# Varying a minibinder against a Spiroplasma methyltransferase

The target is peptide chain release factor N(5)-glutamine methyltransferase from Spiroplasma.

Target sequence: MTYRDYLLLAKKINKKNEQINKIILLKFINKDLSWLYANLSQTIAIDFLESYLQLVKKFVAGYPLQYIIGYQWFLDHKFVVDNRVLIPRNETEELVKNVFVYAQNIFNNDNLKVLDLGTGSGAIAISLALKKPNWNIVASDISKDALTIAKINNDNFNLKNINFVESDIFTNLKNHKFNIIVSNPPYIDETANTFSKHNLQYEPKLALFADHKGLYFYEVIFQQCHAVLEKSFLLAFEFGFDQKEALTILIKKYLPQYNYKFIKDINNKWRMLFIWRAL

Starting binder sequence: SAVEEYENAIDQLFAMVFALLSILHKKGLLSPEIAQKILDQTQKNMAIIYKEGLRQAKTEEERKEIRREYKQQLKDIVQDFNIDARQNGGELN

Folding the sequences together gives this model.
Amino acid sequence: MTYRDYLLLAKKINKKNEQINKIILLKFINKDLSWLYANLSQTIAIDFLESYLQLVKKFVAGYPLQYIIGYQWFLDHKFVVDNRVLIPRNETEELVKNVFVYAQNIFNNDNLKVLDLGTGSGAIAISLALKKPNWNIVASDISKDALTIAKINNDNFNLKNINFVESDIFTNLKNHKFNIIVSNPPYIDETANTFSKHNLQYEPKLALFADHKGLYFYEVIFQQCHAVLEKSFLLAFEFGFDQKEALTILIKKYLPQYNYKFIKDINNKWRMLFIWRAL
Amino acid sequence: SAVEEYENAIDQLFAMVFALLSILHKKGLLSPEIAQKILDQTQKNMAIIYKEGLRQAKTEEERKEIRREYKQQLKDIVQDFNIDARQNGGELN
């Protein structure tokens, strides 16, 4: 059987997304499109058809492509992912870009202390570290499994300005003072009917869902962040499109004297919150 | 056979196109506009190879197979330009 034959058999299972069958095959054999076309008529010496078709079947059953191929693109870089971490989202890229914009307007020096709270795969922390090599970054997560993936990604970029810490929010960060805290925390209300359970069933629940109608992490962070903030600071959050009013109440309750702004994403949905104090 | 010669000509064209796209992307020289121009030229070259394949075919069965493959390959090249962008370092600008 040839590589062309494998693709024809995969099409019988997944006709709707033929390009996915090629993406899975290329990852399975660790080759690119140029190689595949040069070798489409080559007879396969070592049979892997059943293993390949099982991956195609997993995709059709709803298993995320990114977990099958083992990576996700984020800000023009590949990040290793598996089911221990949330797959990085496109809207989270906008959060990182806006952190640079706000930081440039608030701070006058290059040696900022930065926390990526709930780092997951490390996508935020590593993207910040790549652009700002003089920033000192702590990437924290409650999950040891997530930190294992984040460290693999850090090693792939050979970065030296990130320290990874297992912590439940600030529990193991009390001896730190940060200029910037950035977080994409869990914010989905698991009891609500406003999300697709089929699309989320394979990602870690710890990375998706939060108590108090999705507001738990924001409330704890707002209550406790003063203990770990410098005098001049920036807080940056991703949040759910329907949480703006509830977050405004929490800001007025716990952070009443600071500047804040809500920003919509490219799809015109409320997505980002910035809270800051410039001296 | 005429069908095999046609298939090999298209496969060689695609292998070369994606090798060059990969090089351009890694050098920061590949924009969405440039990628579209390369796609348009690739489709023009596919049409030339297609017409030659039909001319070399000796039977109506061979001509039917070449027509069927050509239609599928036109779909494939568009989809594969999107795969190549993601496989070789991100989305087209």

All structures and binding effects described here are computed predictions, and none has been measured.

## 1. Glutamate 7 to arginine

Glu7, in the binder's first helix, has no lasting contact with the target. What happens when its charge is reversed?

Result: Computed binding goes up, and this candidate becomes the running best. Arg7 rests against target Arg4. Both are positive and would ordinarily repel, so the contact does not readily explain the gain.

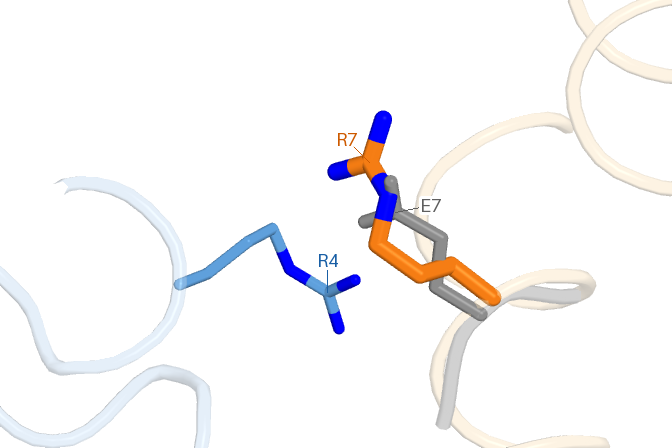
Glutamate 7 to arginine beside target Arg4, with the old side chain gray, the new one orange and the target blue. These views use one predicted model apiece and draw its polar contacts as dashes; a bond that most other predictions lack is treated as absent in the text.

## 2. Alanine 15 to glutamine, glutamine 79 to arginine

Binder Ala15 lies against target Tyr37 and Ala38 and has a backbone hydrogen bond with Ser34. Gln79, in the binder's third helix, touches target Gln19. How do longer side chains fare at both positions?

Result: Computed binding goes down sharply, and the binder cannot be placed reliably. Glutamine may crowd a space suited to alanine, but the two changes cannot be judged separately.

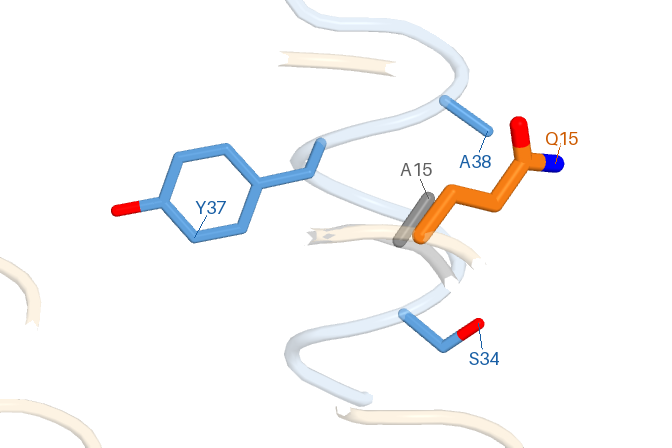
Alanine 15 to glutamine, overlaid on the earlier pose, with target Ser34, Tyr37 and Ala38.

## 3. Phenylalanine 18 to isoleucine

In the binder's first helix, Phe18 sits against target Leu33, Ser34 and Tyr37. What does a branched hydrophobic side chain do in place of the ring?

Result: Computed binding goes down. Ile18 reaches the same residues, but the binder shifts and its Arg86 loses a backbone hydrogen bond with target Trp73. The larger, flat ring probably seats the binder better.

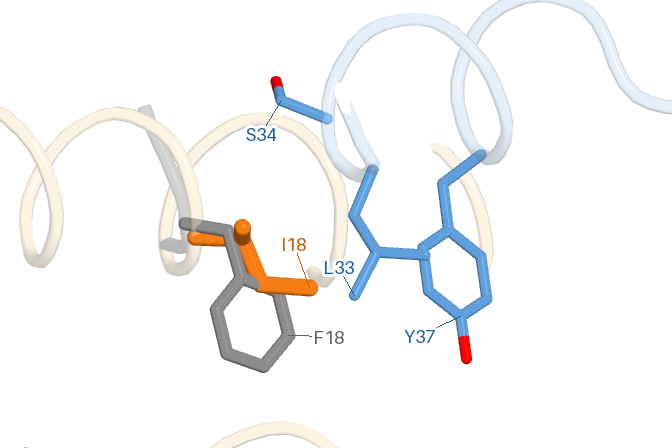
Phenylalanine 18 to isoleucine, with the old binder overlaid on the new pose beside target Leu33, Ser34 and Tyr37.

## 4. Aspartate 11 to serine, aspartate 76 to glutamate

Asp11, in the binder's first helix, forms a salt bridge with target Arg4. Asp76, in its third, lies near the similarly negative target Glu18. What follows from removing one acid and lengthening the other?

Result: Computed binding goes far down. Ser11 only grazes target Arg4, Tyr37 and Leu40, while binder Glu76 stays near target Glu18 and pairs with Lys22. The lost bridge to Arg4 is a plausible cause, though this candidate alone cannot show it.

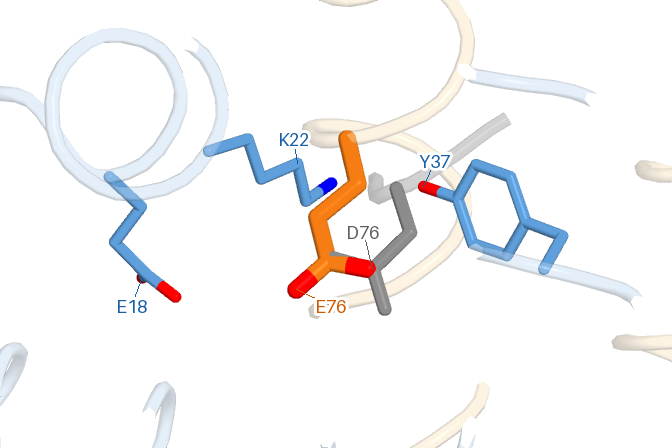
Aspartate 76 to glutamate, with target Glu18, Lys22 and Tyr37.

## 5. Aspartate 11 to methionine

What if binder Asp11, the charged partner of target Arg4, becomes flexible and hydrophobic?

Result: The change sends computed binding down steeply. Met11 settles against target Tyr37 and Leu40, the binder moves, and its Arg86 loses the bond with target Trp73. The new nonpolar contact apparently cannot replace the salt bridge.

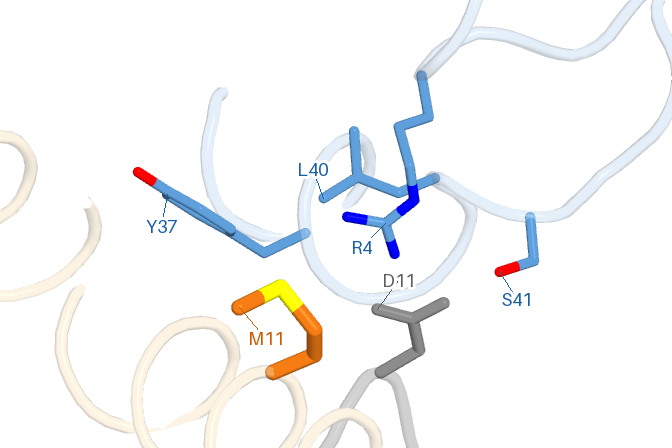
Aspartate 11 to methionine, with target Arg4, Tyr37, Leu40 and Ser41.

## 6. Aspartate 76 to glutamate

Binder Asp76 sits near the negative charge of target Glu18. What does lengthening it do on its own?

Result: Computed binding is about level, so the running best stands. Glu76 remains near target Glu18. This tolerance points to the serine at binder position 11 as the main problem in candidate 4.

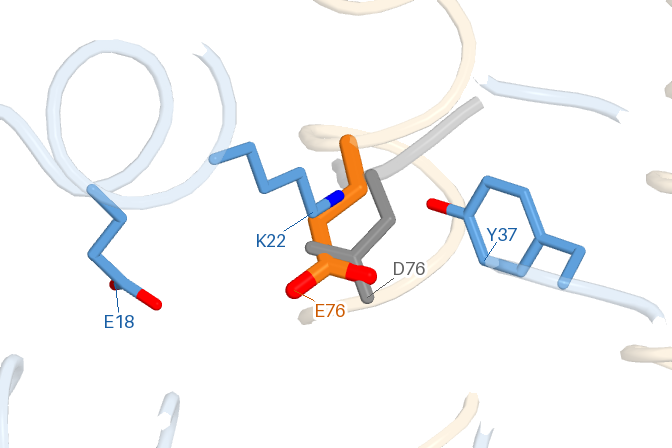
Aspartate 76 to glutamate, shown beside target Glu18, Lys22 and Tyr37.

## 7. Phenylalanine 14 to aspartate, arginine 86 to tyrosine

Phe14, in the binder's first helix, leans on target Tyr37. Arg86, in its third, has a backbone hydrogen bond with target Trp73. What comes of removing one ring and adding another elsewhere?

Result: Computed binding goes down heavily, and no trustworthy pose emerges. Putting a charge where a ring met Tyr37 may be costly, but neither change is tested alone.

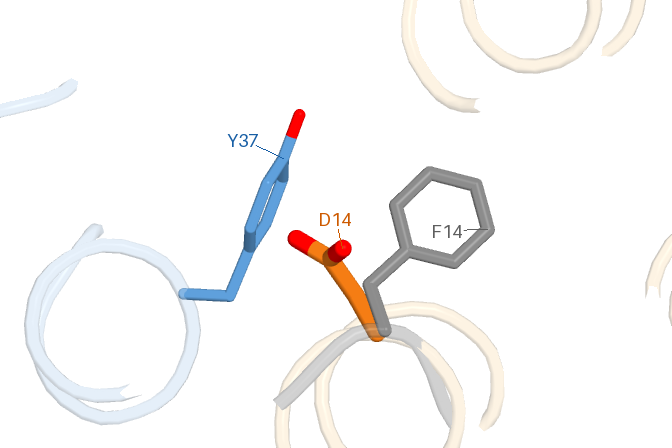
Phenylalanine 14 to aspartate, overlaid on the earlier pose, with target Tyr37.

## 8. Phenylalanine 18 to tyrosine

The ring of binder Phe18 meets target Leu33, Ser34 and Tyr37. Does adding a hydroxyl matter?

Result: Computed binding goes down by a wide margin. Tyr18 keeps those neighbors, but the pose changes. Binder Asp80 no longer nestles against target Tyr37, and binder Arg86 loses its bond with target Trp73. The site seems sensitive to both shape and polarity.

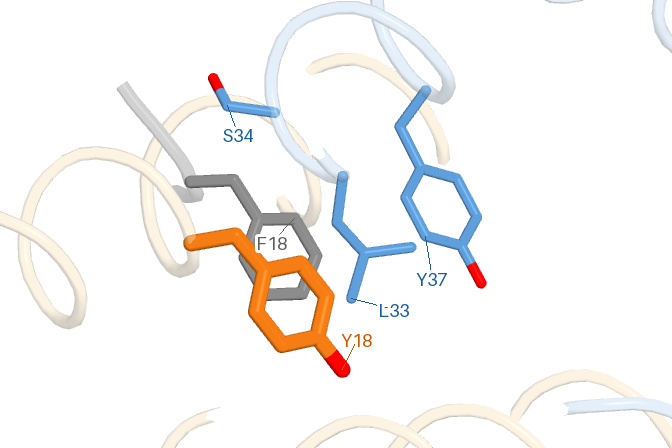
Phenylalanine 18 to tyrosine, with target Leu33, Ser34 and Tyr37.

## 9. Phenylalanine 18 to glycine, aspartate 84 to leucine

Binder Phe18 covers target Leu33, Ser34 and Tyr37, while Asp84, in the binder's third helix, just brushes that leucine. What happens when hydrophobic bulk moves from one helix to the other?

Result: Computed binding goes down a long way. Leu84 rests on target Leu33, but Gly18 only skims target Ser34, and the bond between binder Arg86 and target Trp73 disappears. Given the other variants at position 18, the missing ring is the likelier cause.

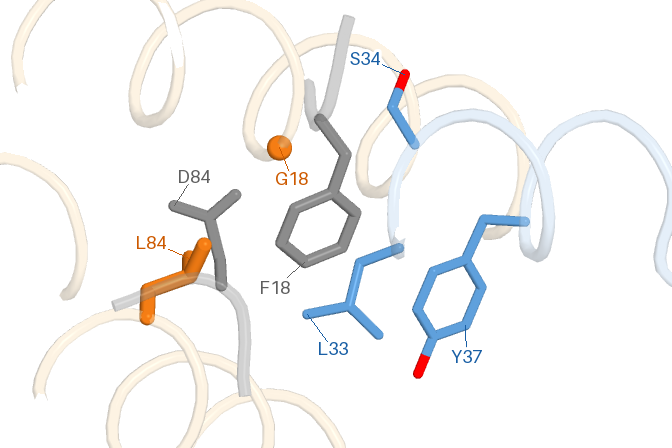
Phenylalanine 18 to glycine and aspartate 84 to leucine, with target Leu33, Ser34 and Tyr37.

## 10. Glycine 90 to lysine

Gly90, in a binder loop, makes glancing contact with the target's own Asp76. What does a positive side chain do here?

Result: Computed binding hardly moves, and the change is not kept. Lys90 finds no steady partner, suggesting that a nearby opposite charge is not enough to secure a salt bridge.

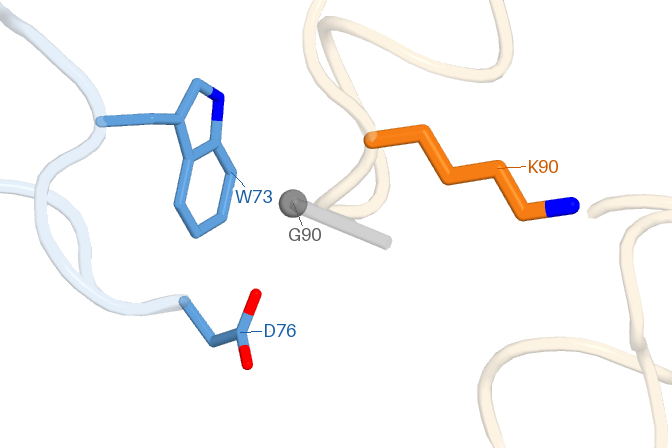
Glycine 90 to lysine, with target Trp73 and Asp76.

## 11. Aspartate 11 to isoleucine, aspartate 76 to glutamate

Binder Asp11 pairs with target Arg4, and binder Asp76 neighbors target Glu18. How does a branched hydrophobic residue fare alongside the longer acid?

Result: Computed binding goes down sharply. Ile11 touches target Tyr37 and Leu40 instead of Arg4, and binder Arg7 no longer rests on that arginine. Binder Glu76 forms a salt bridge with target Lys22 and a hydrogen bond with Tyr37, while binder Glu91 nears the like charge of target Asp76. Since Glu76 alone is neutral in effect, losing Asp11 probably drives the decline.

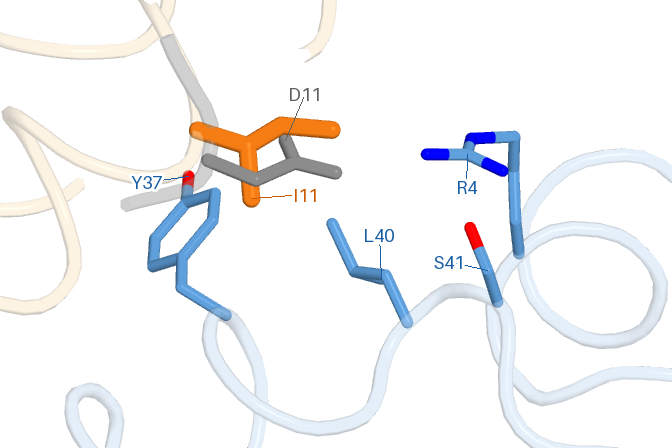
Aspartate 11 to isoleucine, with target Arg4, Tyr37, Leu40 and Ser41.

## 12. Aspartate 80 to glutamate

Asp80, in the binder's third helix, forms a salt bridge with target Lys22, hydrogen-bonds to Tyr37 and lies against Leu33 and Tyr37. What difference does an extra methylene make?

Result: Computed binding goes far down. Glu80 keeps those contacts and also reaches target Gln19, but the binder is displaced. Its Gln72 now presses on target Glu18, and its Arg86 loses the bond with target Trp73. The longer acid seems to keep its partners at the expense of the overall fit.

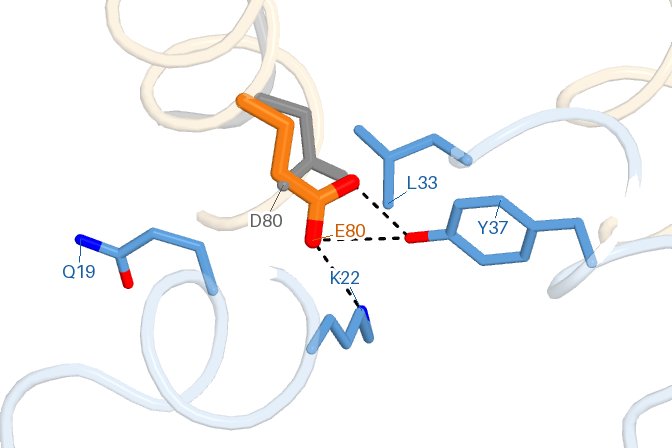
Aspartate 80 to glutamate, with the old binder overlaid on the new pose beside target Gln19, Lys22, Leu33 and Tyr37.

## 13. Aspartate 80 to asparagine

What if binder Asp80, set among target Lys22, Leu33 and Tyr37, keeps its size but becomes a neutral amide?

Result: Computed binding goes down steeply, with no dependable pose to inspect. Asparagine cannot form the salt bridge with Lys22. Together with candidate 12, this suggests that both charge and length matter here.

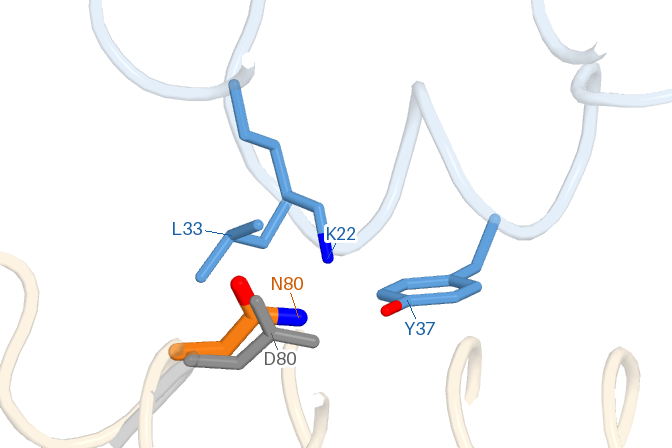
Aspartate 80 to asparagine, overlaid on the earlier pose, with target Lys22, Leu33 and Tyr37.

## 14. Glutamate 4 to lysine, arginine 86 to phenylalanine

Glu4, in the binder's first helix, has no regular target partner, while binder Arg86 has its backbone hydrogen bond with target Trp73. What do a charge reversal and an aromatic ring do together?

Result: Computed binding goes up, and both changes join Arg7 in the running best. Phe86 keeps the backbone bond and lies against target Ile23 and Ile69. In the binder's loop, Glu91 gains a hydrogen bond with target Asn90, and Leu92 meets target Gln19 and Ile23. Binder Lys4 has no steady contact, so the added hydrophobic packing is a plausible explanation, although neither change is isolated.

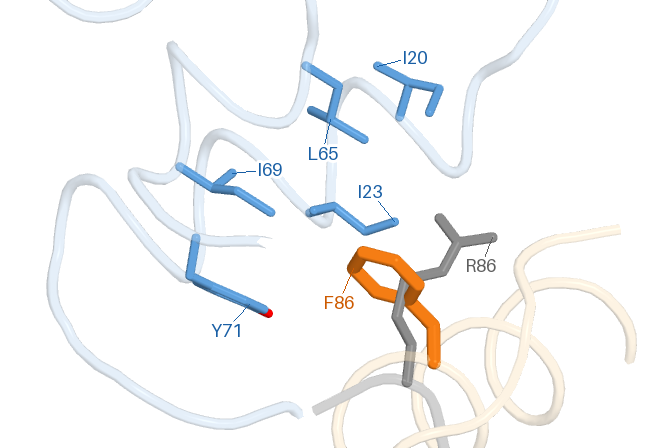
Arginine 86 to phenylalanine, with target Ile20, Ile23, Leu65, Ile69 and Tyr71.

## 15. Isoleucine 10 to methionine

Ile10, in the binder's first helix, makes no consistent target contact. Does a more flexible side chain alter anything?

Result: Computed binding stays about the same, and the running best is retained. Met10 also lacks a steady partner. A salt bridge appears between binder Lys75 and target Glu18, without evident benefit.

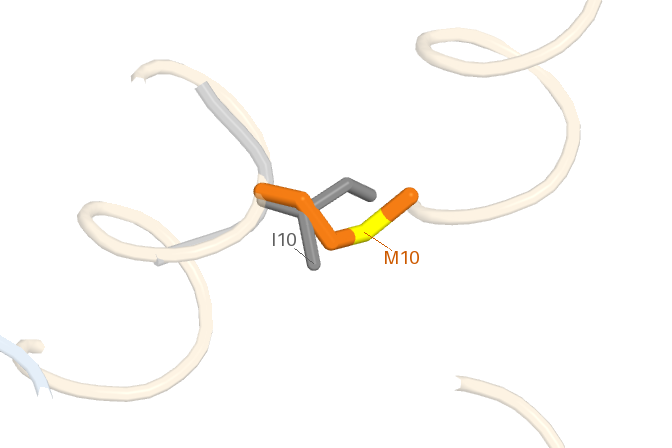
Isoleucine 10 to methionine, with no target residue near enough to be drawn.

## The overall best and what the predictions favor

Candidate 14 is the overall best, with computed binding far above that of the start. It carries glutamate 4 to lysine, glutamate 7 to arginine and arginine 86 to phenylalanine.

Final binder sequence: SAVKEYRNAIDQLFAMVFALLSILHKKGLLSPEIAQKILDQTQKNMAIIYKEGLRQAKTEEERKEIRREYKQQLKDIVQDFNIDAFQNGGELN

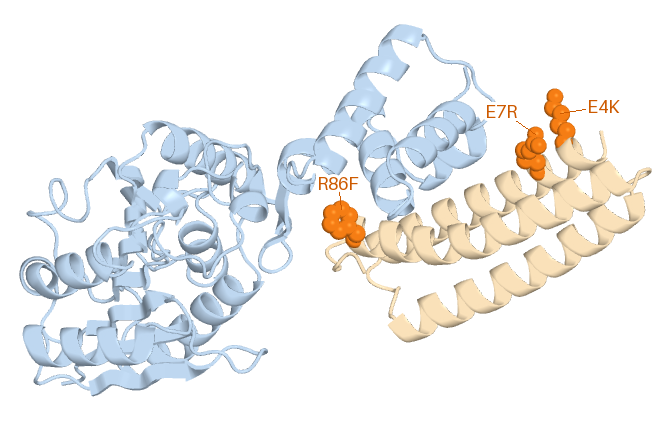
The final complex, with the target pale blue, the binder pale orange and the side chains that differ from the start as orange spheres.

On the binder's first helix, the predictions favor aspartate at 11 to pair with target Arg4, and phenylalanine at 18 against target Leu33, Ser34 and Tyr37. A ring at 14 and a small residue at 15 also appear to suit the surface around target Tyr37, though that evidence comes from paired changes.

On the third helix, they favor a short acid at 80, reaching target Lys22 and Tyr37. Phenylalanine at 86, tested only alongside Lys4, appears to suit the hydrophobic target residues Ile23 and Ile69. Binder Gln72, Ile83 and loop residues 91 to 93 also contact the target but are never varied. Arginine is favored at 7 for unclear reasons, while the single changes at 10, 76 and 90 make little difference.

The predictions argue against removing the charge at 11 or 80, lengthening the acid at 80, and replacing or hydroxylating the ring at 18. Even a conservative change that keeps its local contacts can shift the whole binder and weaken predicted binding.